Substitutions in a nanobody modelled against a Priestia DUF5082 protein

A lone aspartate was the only acidic residue in a mostly helical, methionine-rich site on the target, a DUF5082 domain-containing protein from Priestia. Nothing was measured in the laboratory: structures and outcomes alike were computed.

Target sequence: MNEMFVAHLYTQVKQAHEDIQQLTTSKNTLTEVKGELERAKEKVKESELTSATWSGSLAVGFEDIRTAMLDEYDDLLTRQLTDALTTIDAKITALQSDIQGMERAIKMQEDEAKDKV

Starting nanobody (VHH) sequence: QLQLVESGGGLVQAGGSLRLSCTASGSILFAGWFRQGPGKEREFVAYITWSGLITYYADSVKGRFTISRDNAKNTLYLQMNSLKSEDTAVYYCAALALDDDSGPVWGKGTRVTVSS

A model of the two together, with the target as the first chain:
């Protein structure tokens, strides 16, 4: 085990930190998108309350269909975004564990080199 | 104390393939394969991180050997293809335990002989 092995470990630790940074940025973006969708859903719900002049049976039928479509759409998107965020968190945790292992290996190699000098 | 047992060594003709296994008594964080040929110092072959996302190979085996792991079985693998006589060595697995800060644990080794 030599200087090339340690140099490669340092490079991989740096790359893993960069990957975590990119995943964190993606997580933040997806969190914002999820919030925007939640706010958009609330605006659609507010417009449903302003249909007093359209309270006939036809207007009720369209509102029921609209509500069912919006609920289905929002549920699918919200669930899919939640699954993506969970996957990103799992990947970040795995990379943090990898960094821990590589940093321990670097320390052991550096300690071994000191003992031999 | 983490313990490692290698298996899968043997005699194989050049150009052939062999798969080594290393079974650990507990969870491993960072692990790899090393080898020692006749009259040579022990040399690095490959390593893999806990997640399996990061692997690295010595130039002499890159493209021919593949390291992998199965965390559910606490087992490390080395798939060796296109074997050469230069690959003749005792192969050792080494690992860092997940819950222990002490140095690496080594297996006893498994012999691989590549004949022409």
């Amino acid at each position: 085990m030599n200087e090339m092995f340690v140099a490669h470990l340092y490079t991989q630790v740096k790359q893993a930190h960069e990957d975590i940074q990119q995943l964190t940025t993606s997580k933040n973006t997806l969190t914002e998108v999820k919030g925007e969708l939640e706010r958009a859903k609330e605006k659609v719900k507010e417009s449903e309350l302003t249909s007093a002049t359209w309270s006939g049976s036809l207007a009720v039928g369209f509102e029921d269909i609209r509500t069912a479509m919006l609920d289905e759409y929002d549920d699918l998107l919200t669930r899919q975004l939640t699954d993506a965020l969970t996957t990103i968190d799992a990947k970040i945790t795995a990379l943090q564990s990898d960094i821990q292992g590589m940093e321990r290996a670097i320390k052991m190699q550096e300690d071994e080199a000191k003992d031999k000098v | 104390q983490l313990q490692l047992v290698e298996s899968g060594g043997g005699l194989v003709q050049a150009g052939g393939s062999l798969r080594l296994s290393c079974t650990a008594s507990g969870s491993i964080l960072f692990a790899g394969w090393f080898r020692q040929g006749p009259g040579k110092e022990r040399e690095f072959v490959a390593y893999i991180t806990w997640s399996g996302l990061i692997t690295y190979y010595a130039d002499s085996v890159k493209g021919r050997f593949t390291i992998s792991r199965d965390n559910a079985k606490n087992t490390l693998y080395l798939q060796m293809n296109s074997l050469k006589s230069e690959d003749t060595a005792v192969y050792y697995c080494a690992a860092l335990a997940l819950d222990d800060d002490s140095g690496p644990v080594w297996g006893k080794g498994t012999r691989v002989t590549v004949s022409s």

Numbering is sequential along each chain and follows no antibody scheme. Residues belong to the binder unless marked as the target's. Each candidate was made from and compared with the reference, the best design up to that point. The first reference was the starting nanobody, which could not be placed reliably on the target.

1. T49→S, in the second binding loop (CDR2), was predicted to leave the stability of the complex about unchanged and was not kept. S49 lay against target D98 and hydrogen-bonded to it, showing that a small hydroxyl side chain could fit beside this carboxylate.

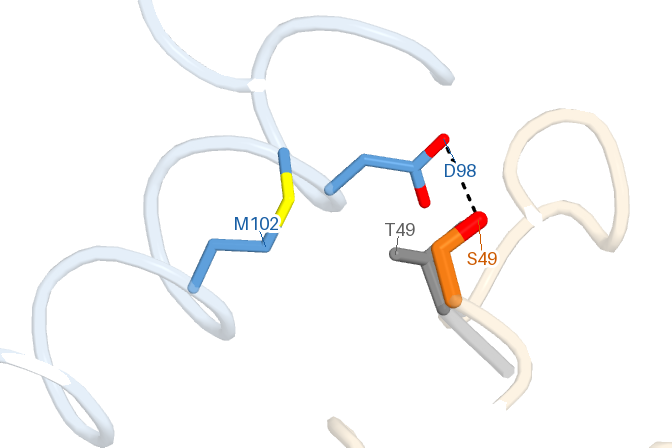
T49→S near target D98 and M102, with the old side chain gray, the new one orange and target residues blue. Only one of the repeated predictions is pictured each time, with dashes for its possible hydrogen bonds; the description keeps to bonds found in a majority of the models.

2. T49→R was predicted to destabilize the complex and was discarded. Neither design had a dependable pose, so contacts could not explain the difference, although arginine may have been too bulky here.

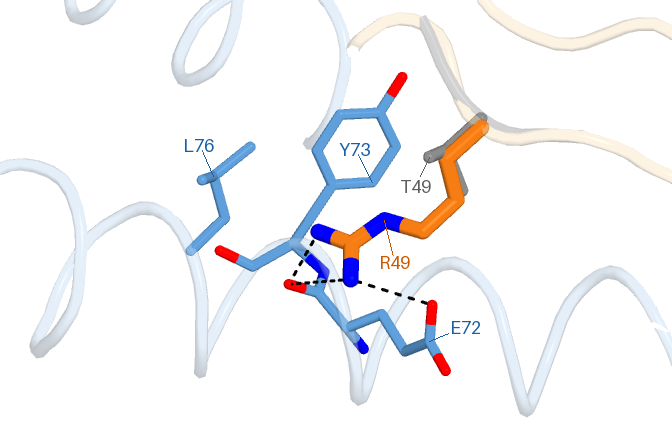
T49→R near target E72, Y73 and L76, with the old binder laid onto the new pose.

3. W50→R, also in CDR2, was predicted to stabilize the complex, and this candidate became the reference. The binder now took a defined pose, with a backbone hydrogen bond between R50 and target D98. A flexible, positive side chain plausibly suited the surroundings of that aspartate better than a large indole ring.

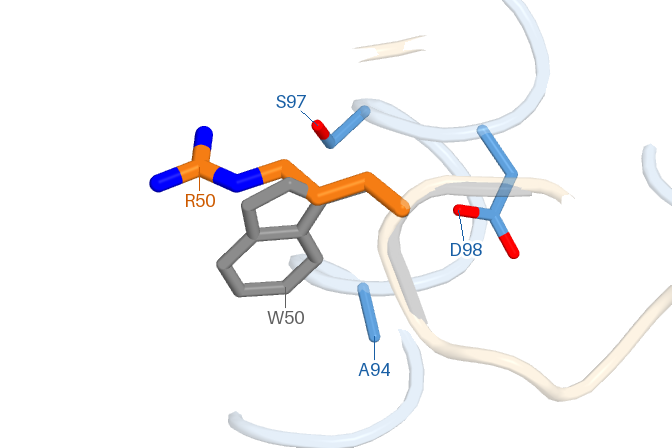
W50→R beside target A94, S97 and D98.

4. Together, I28→L in CDR1, R50→W in CDR2 and G103→P in CDR3 were predicted to destabilize the complex and were dropped. The pose became uncertain again. In the reference, I28 had no lasting contact and G103 only grazed target M108, so undoing R50, with its bond to target D98, was the likeliest cause, though not an isolated one.

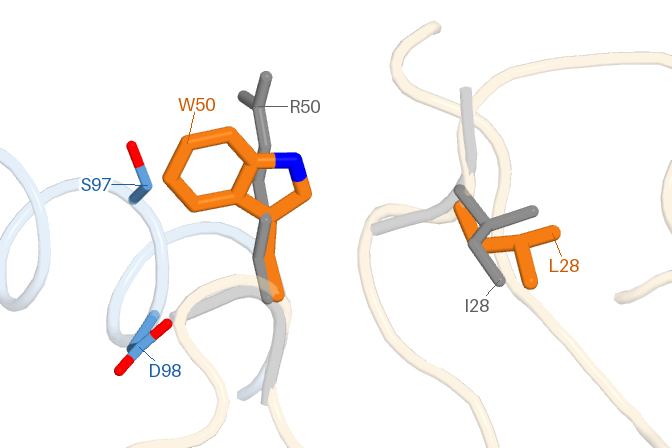
R50→W and I28→L, with target S97 and D98.

5. Y56→I, just after CDR2, and S102→P, in CDR3, were predicted to stabilize the complex greatly, and both were carried forward. Y56 had rested on target H8 and hydrogen-bonded to it, whereas I56 nestled among target F5, H8, L9 and Q12. A branched aliphatic side chain probably fitted this largely hydrophobic helix face better. S102 had brushed target R104 and M108; P102 made no persistent contact but may have stiffened the loop. Elsewhere, Y47 reached target M102, F30 left target L9 and M102, and D101 replaced A97 in backbone bonding to target R104. The gain could not be assigned to either substitution alone.

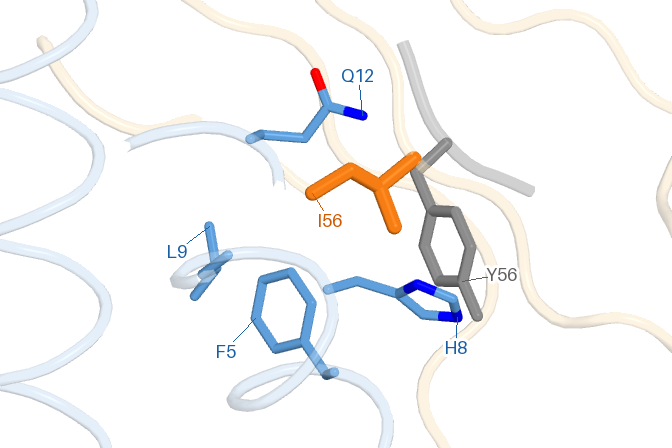
Y56→I among target F5, H8, L9 and Q12.

6. A97→Y, in CDR3, was neutral in the prediction and was not adopted. A97 had only skimmed target R104, while Y97 formed a backbone hydrogen bond with it. D99 gained such a bond and D101 lost one, suggesting that the loop merely rearranged its hold on the arginine.

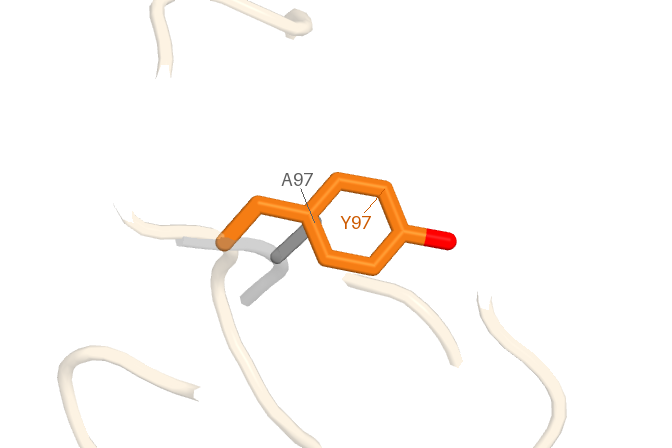
A97→Y, with no target residue close enough to be drawn.

7. The combination of I28→M, Y47→F just before CDR2, and L96→G in CDR3 was predicted to stabilize the complex and became the reference. F47 kept the tyrosine's contacts with target F5, L9 and M102 and added target A105, a nonpolar setting with little apparent use for a hydroxyl. G96 gave up most of the leucine's contact with target R104 and M108, but A97 and D99 gained backbone hydrogen bonds to target R104, perhaps because glycine let the loop settle. Residue 28 still had no regular partner. The individual contributions were not separated.

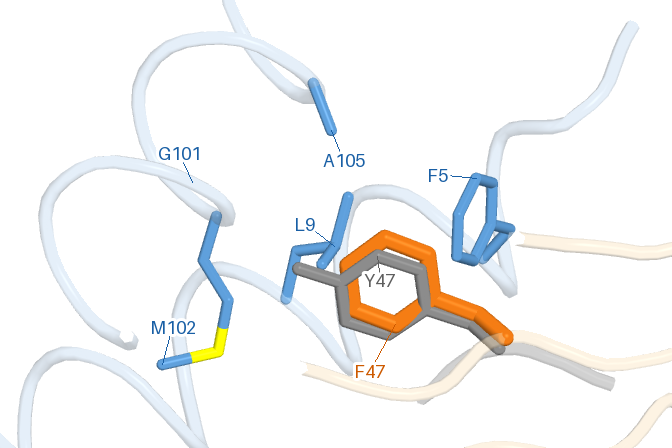
Y47→F among target F5, L9, G101, M102 and A105.

8. Predicted stability hardly moved with L53→I in CDR2 plus D99→Y and G103→S in CDR3, so the reference stood. I53 exchanged contact with target L95 for a glancing approach to target A94 and D98. Residues 97 and 99 lost their bonds to target R104, and residues 30 and 103 parted from target M108. New contacts, including a salt bridge from framework E41 to target K116, may have compensated.

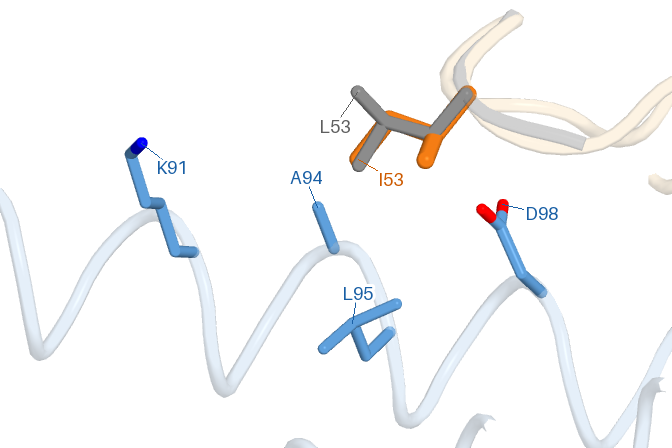
L53→I near target K91, A94, L95 and D98.

9. T49→D was predicted to destabilize the complex severely and was rejected. T49 had hydrogen-bonded to target D98 while fitting against it and target M102; with aspartate, no reliable pose remained. Because the two side chains are similar in size, repulsion between neighbouring carboxylates was the probable cause.

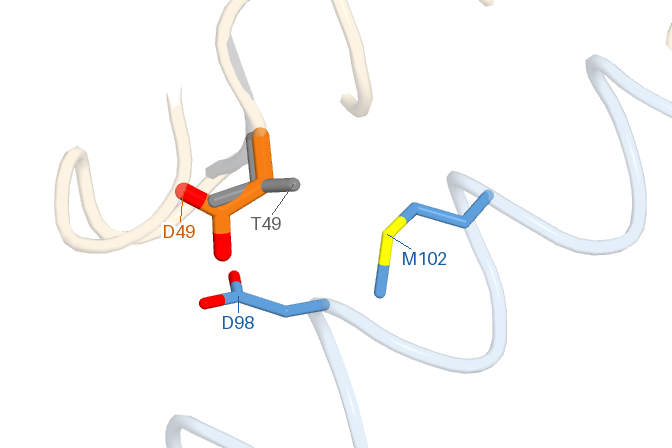
T49→D beside target D98 and M102, with the variant laid onto the earlier design's pose.

10. The CDR3 substitutions G96→S, A97→Q and G103→K had no clear predicted effect and were not retained. S96 turned a marginal contact with target R104 into a hydrogen bond, and Q97 preserved the backbone bond to that residue. K103 lost the glycine's faint contact with target M108, which framework F34 now reached. The extra polar contact brought no evident net benefit.

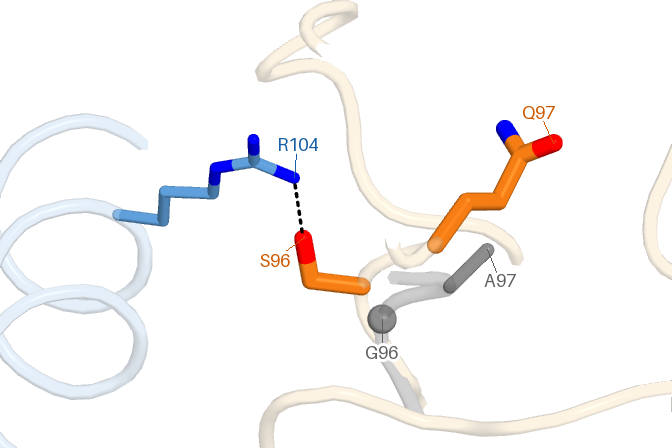
A97→Q and G96→S beside target R104.

11. With I54→T, in CDR2, the complex was predicted to be about as stable as before, and isoleucine stayed. The smaller, more polar threonine still met target Q12 but no longer target M102, and F30 lost target M108. Both lost contacts therefore appeared dispensable.

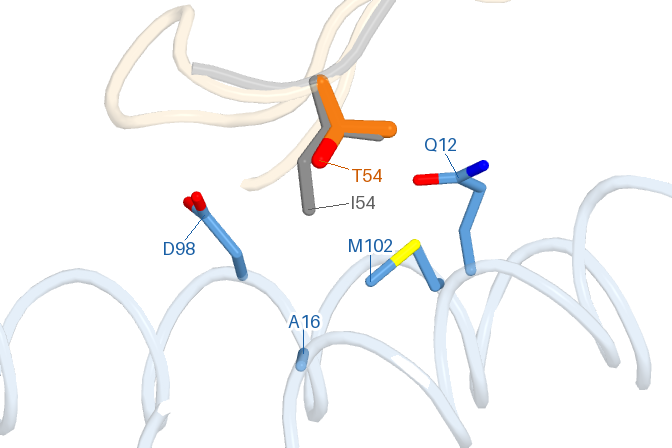
I54→T among target Q12, A16, D98 and M102.

12. L29→S and F30→V, in CDR1, were predicted neither to stabilize nor to destabilize the complex appreciably and were set aside. L29 had covered target Q100, G101 and R104, and F30 target G101, R104, A105 and M108. Their smaller replacements reached only target G101, the serine just barely. F47 also lost target A105, and A97 and D99 their bonds to target R104. The contacts did not explain why so much loss cost so little.

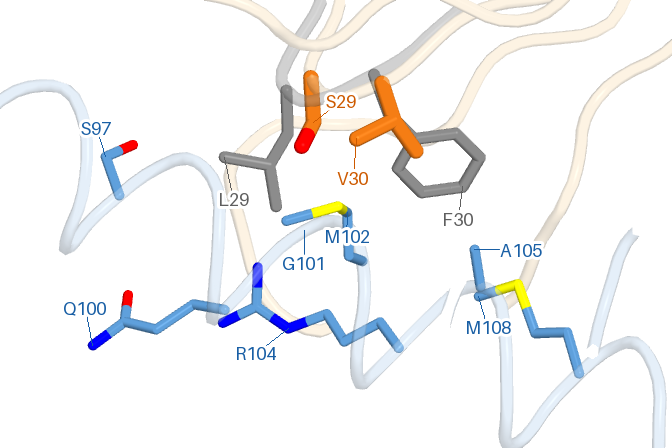
F30→V and L29→S near target Q100, G101, R104, A105 and M108.

13. T49→H with I56→L was predicted to destabilize the complex strongly, and neither was kept. The binder could no longer be placed with confidence, whereas T49 had engaged target D98 and M102, and I56 the target's N-terminal helix. Crowding by histidine would agree with the earlier arginine result at position 49, but the different branching of leucine could also have contributed.

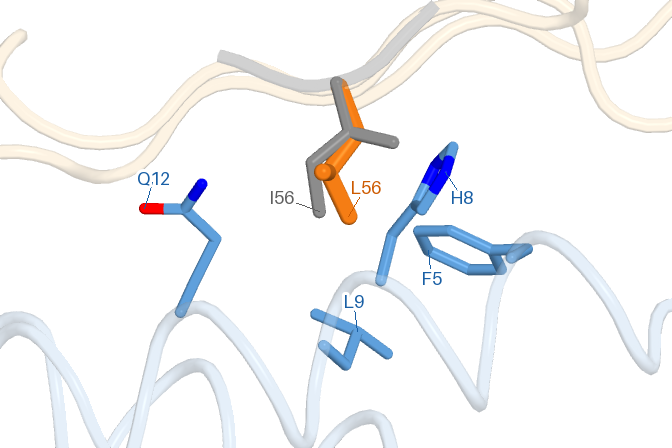
I56→L near target F5, H8, L9 and Q12, with the variant laid onto the earlier design's pose.

14. L98→E and D101→E, in CDR3, made little difference to computed stability, leaving the reference in place. Residue 98 still only grazed target R104, and E101 maintained the backbone bond to it. Neither glutamate formed a salt bridge, so a nearby opposite charge was apparently not enough.

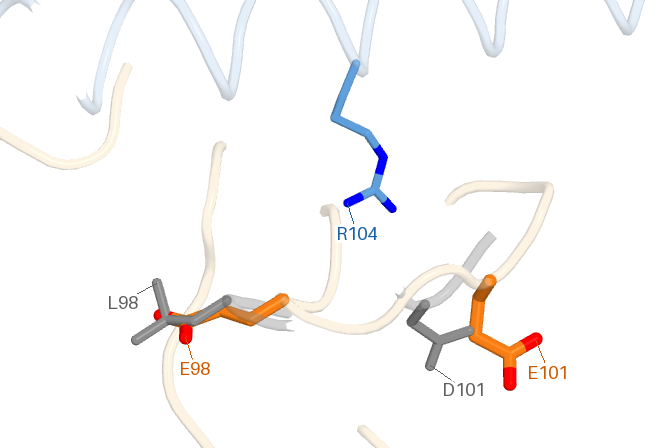
D101→E and L98→E beside target R104.

15. F30→L in CDR1 and P104→F in CDR3 were jointly predicted to be neutral and were not carried forward. L30 traded the phenylalanine's broad footprint for target M102, while F104 kept the proline's contact with target M108 and added target F5. Framework F44 gained target M4 and H8, but F47 lost target L9 and M102. Hydrophobic contact seemed to be redistributed without being improved.

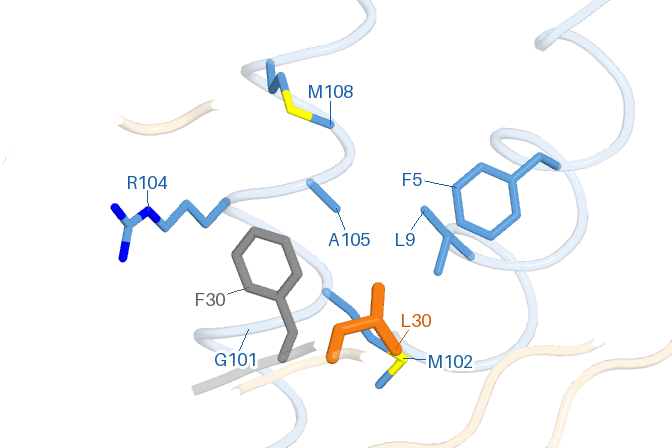
F30→L among target F5, L9, G101, M102, R104, A105 and M108.

16. P104→I left modelled stability essentially level, and proline was retained. Both side chains leaned on target M108, although F30 lost its contact with that methionine. Position 104 appeared to accept nonpolar residues of several shapes.

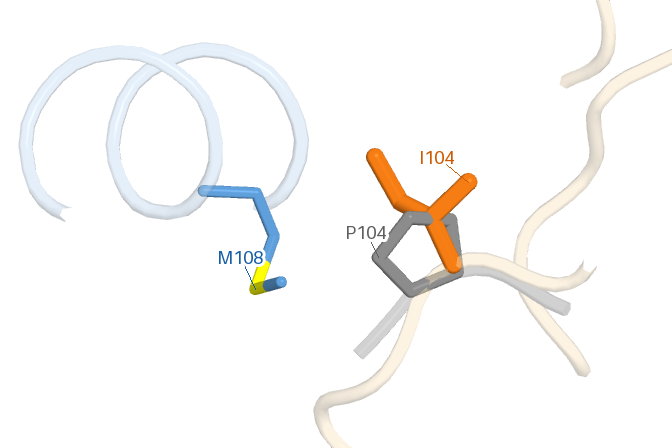
P104→I beside target M108.

17. F47→P with D101→E was predicted to destabilize the complex and was discarded. P47 met only target H8 in place of the hydrophobic patch, and E101 lost the bond to target R104, merely brushing target M108. The pose shifted, moving F30 from target G101 to target F5 and L9. Since D101→E had been tolerated in candidate 14, proline was the likelier cause: it removed the aromatic ring and may have distorted the strand.

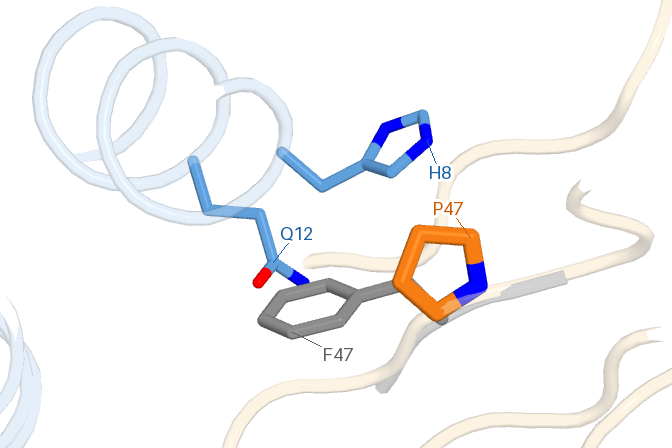
F47→P near target H8 and Q12, with the old binder laid onto the new pose.

18. F47→Y, I56→Y and D99→R were predicted to destabilize the complex greatly, and the reference was kept. Y47 made the same contacts as F47. Y56 held target F5 and H8 but exchanged target L9 and Q12 for target M4. R99 lost the backbone bond to target R104, while D100 gained one. A poorer fit at position 56 would agree with candidate 5, although burial of the Y47 hydroxyl or repulsion between R99 and target R104 could not be excluded.

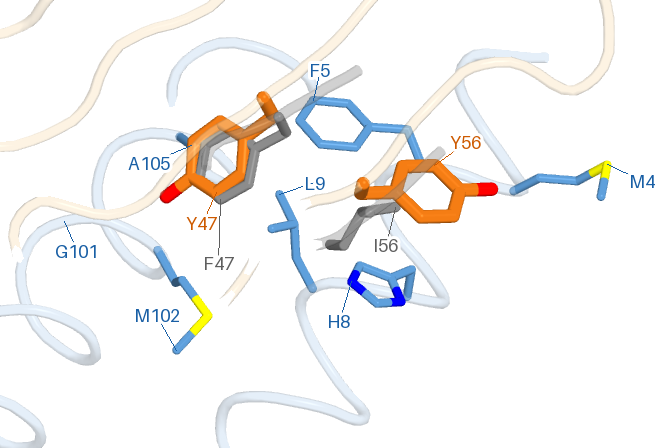
F47→Y and I56→Y among target M4, F5, H8, L9, G101, M102 and A105.

The best design was candidate 7, which carried I28→M, Y47→F, W50→R, Y56→I, L96→G and S102→P. It was predicted to form a far more stable complex than the starting nanobody, with a confidently modelled interface.

Final sequence: QLQLVESGGGLVQAGGSLRLSCTASGSMLFAGWFRQGPGKEREFVAFITRSGLITIYADSVKGRFTISRDNAKNTLYLQMNSLKSEDTAVYYCAAGALDDDPGPVWGKGTRVTVSS

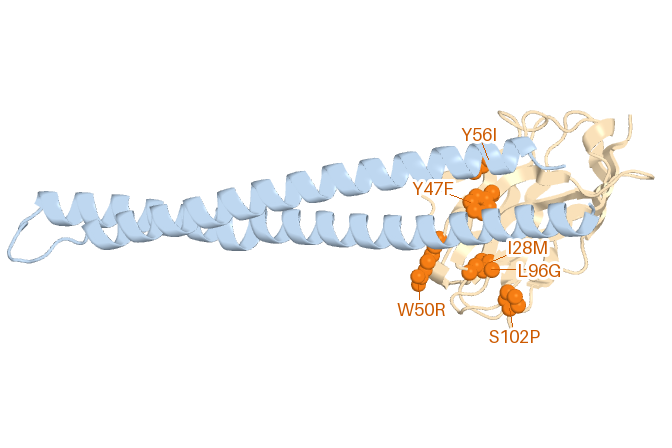
The whole final complex, with the target pale blue, the binder pale orange and the side chains that differ from the start as orange spheres.

Around target D98, the predictions favored a polar CDR2. T49, R50 and S51 all hydrogen-bonded to this aspartate, and R50 also bonded to target S97. Position 49 was best served by a small hydroxyl side chain, and position 50 by arginine over tryptophan. The favored designs also carried hydrophobic side chains flanking that loop: phenylalanine at 47, bridging target F5, L9, M102 and A105, and isoleucine at 56, against target F5, H8, L9 and Q12. Both arrived alongside other substitutions, so their individual value remained an inference.

CDR3 held target R104 through backbone hydrogen bonds and tolerated varied side chains, as positions 29, 30, 53 and 54 tolerated those tried. The predictions disfavored an acidic or bulky residue at 49 and tryptophan at 50 and, on the less direct evidence of combined substitutions, proline at 47 and tyrosine at 56.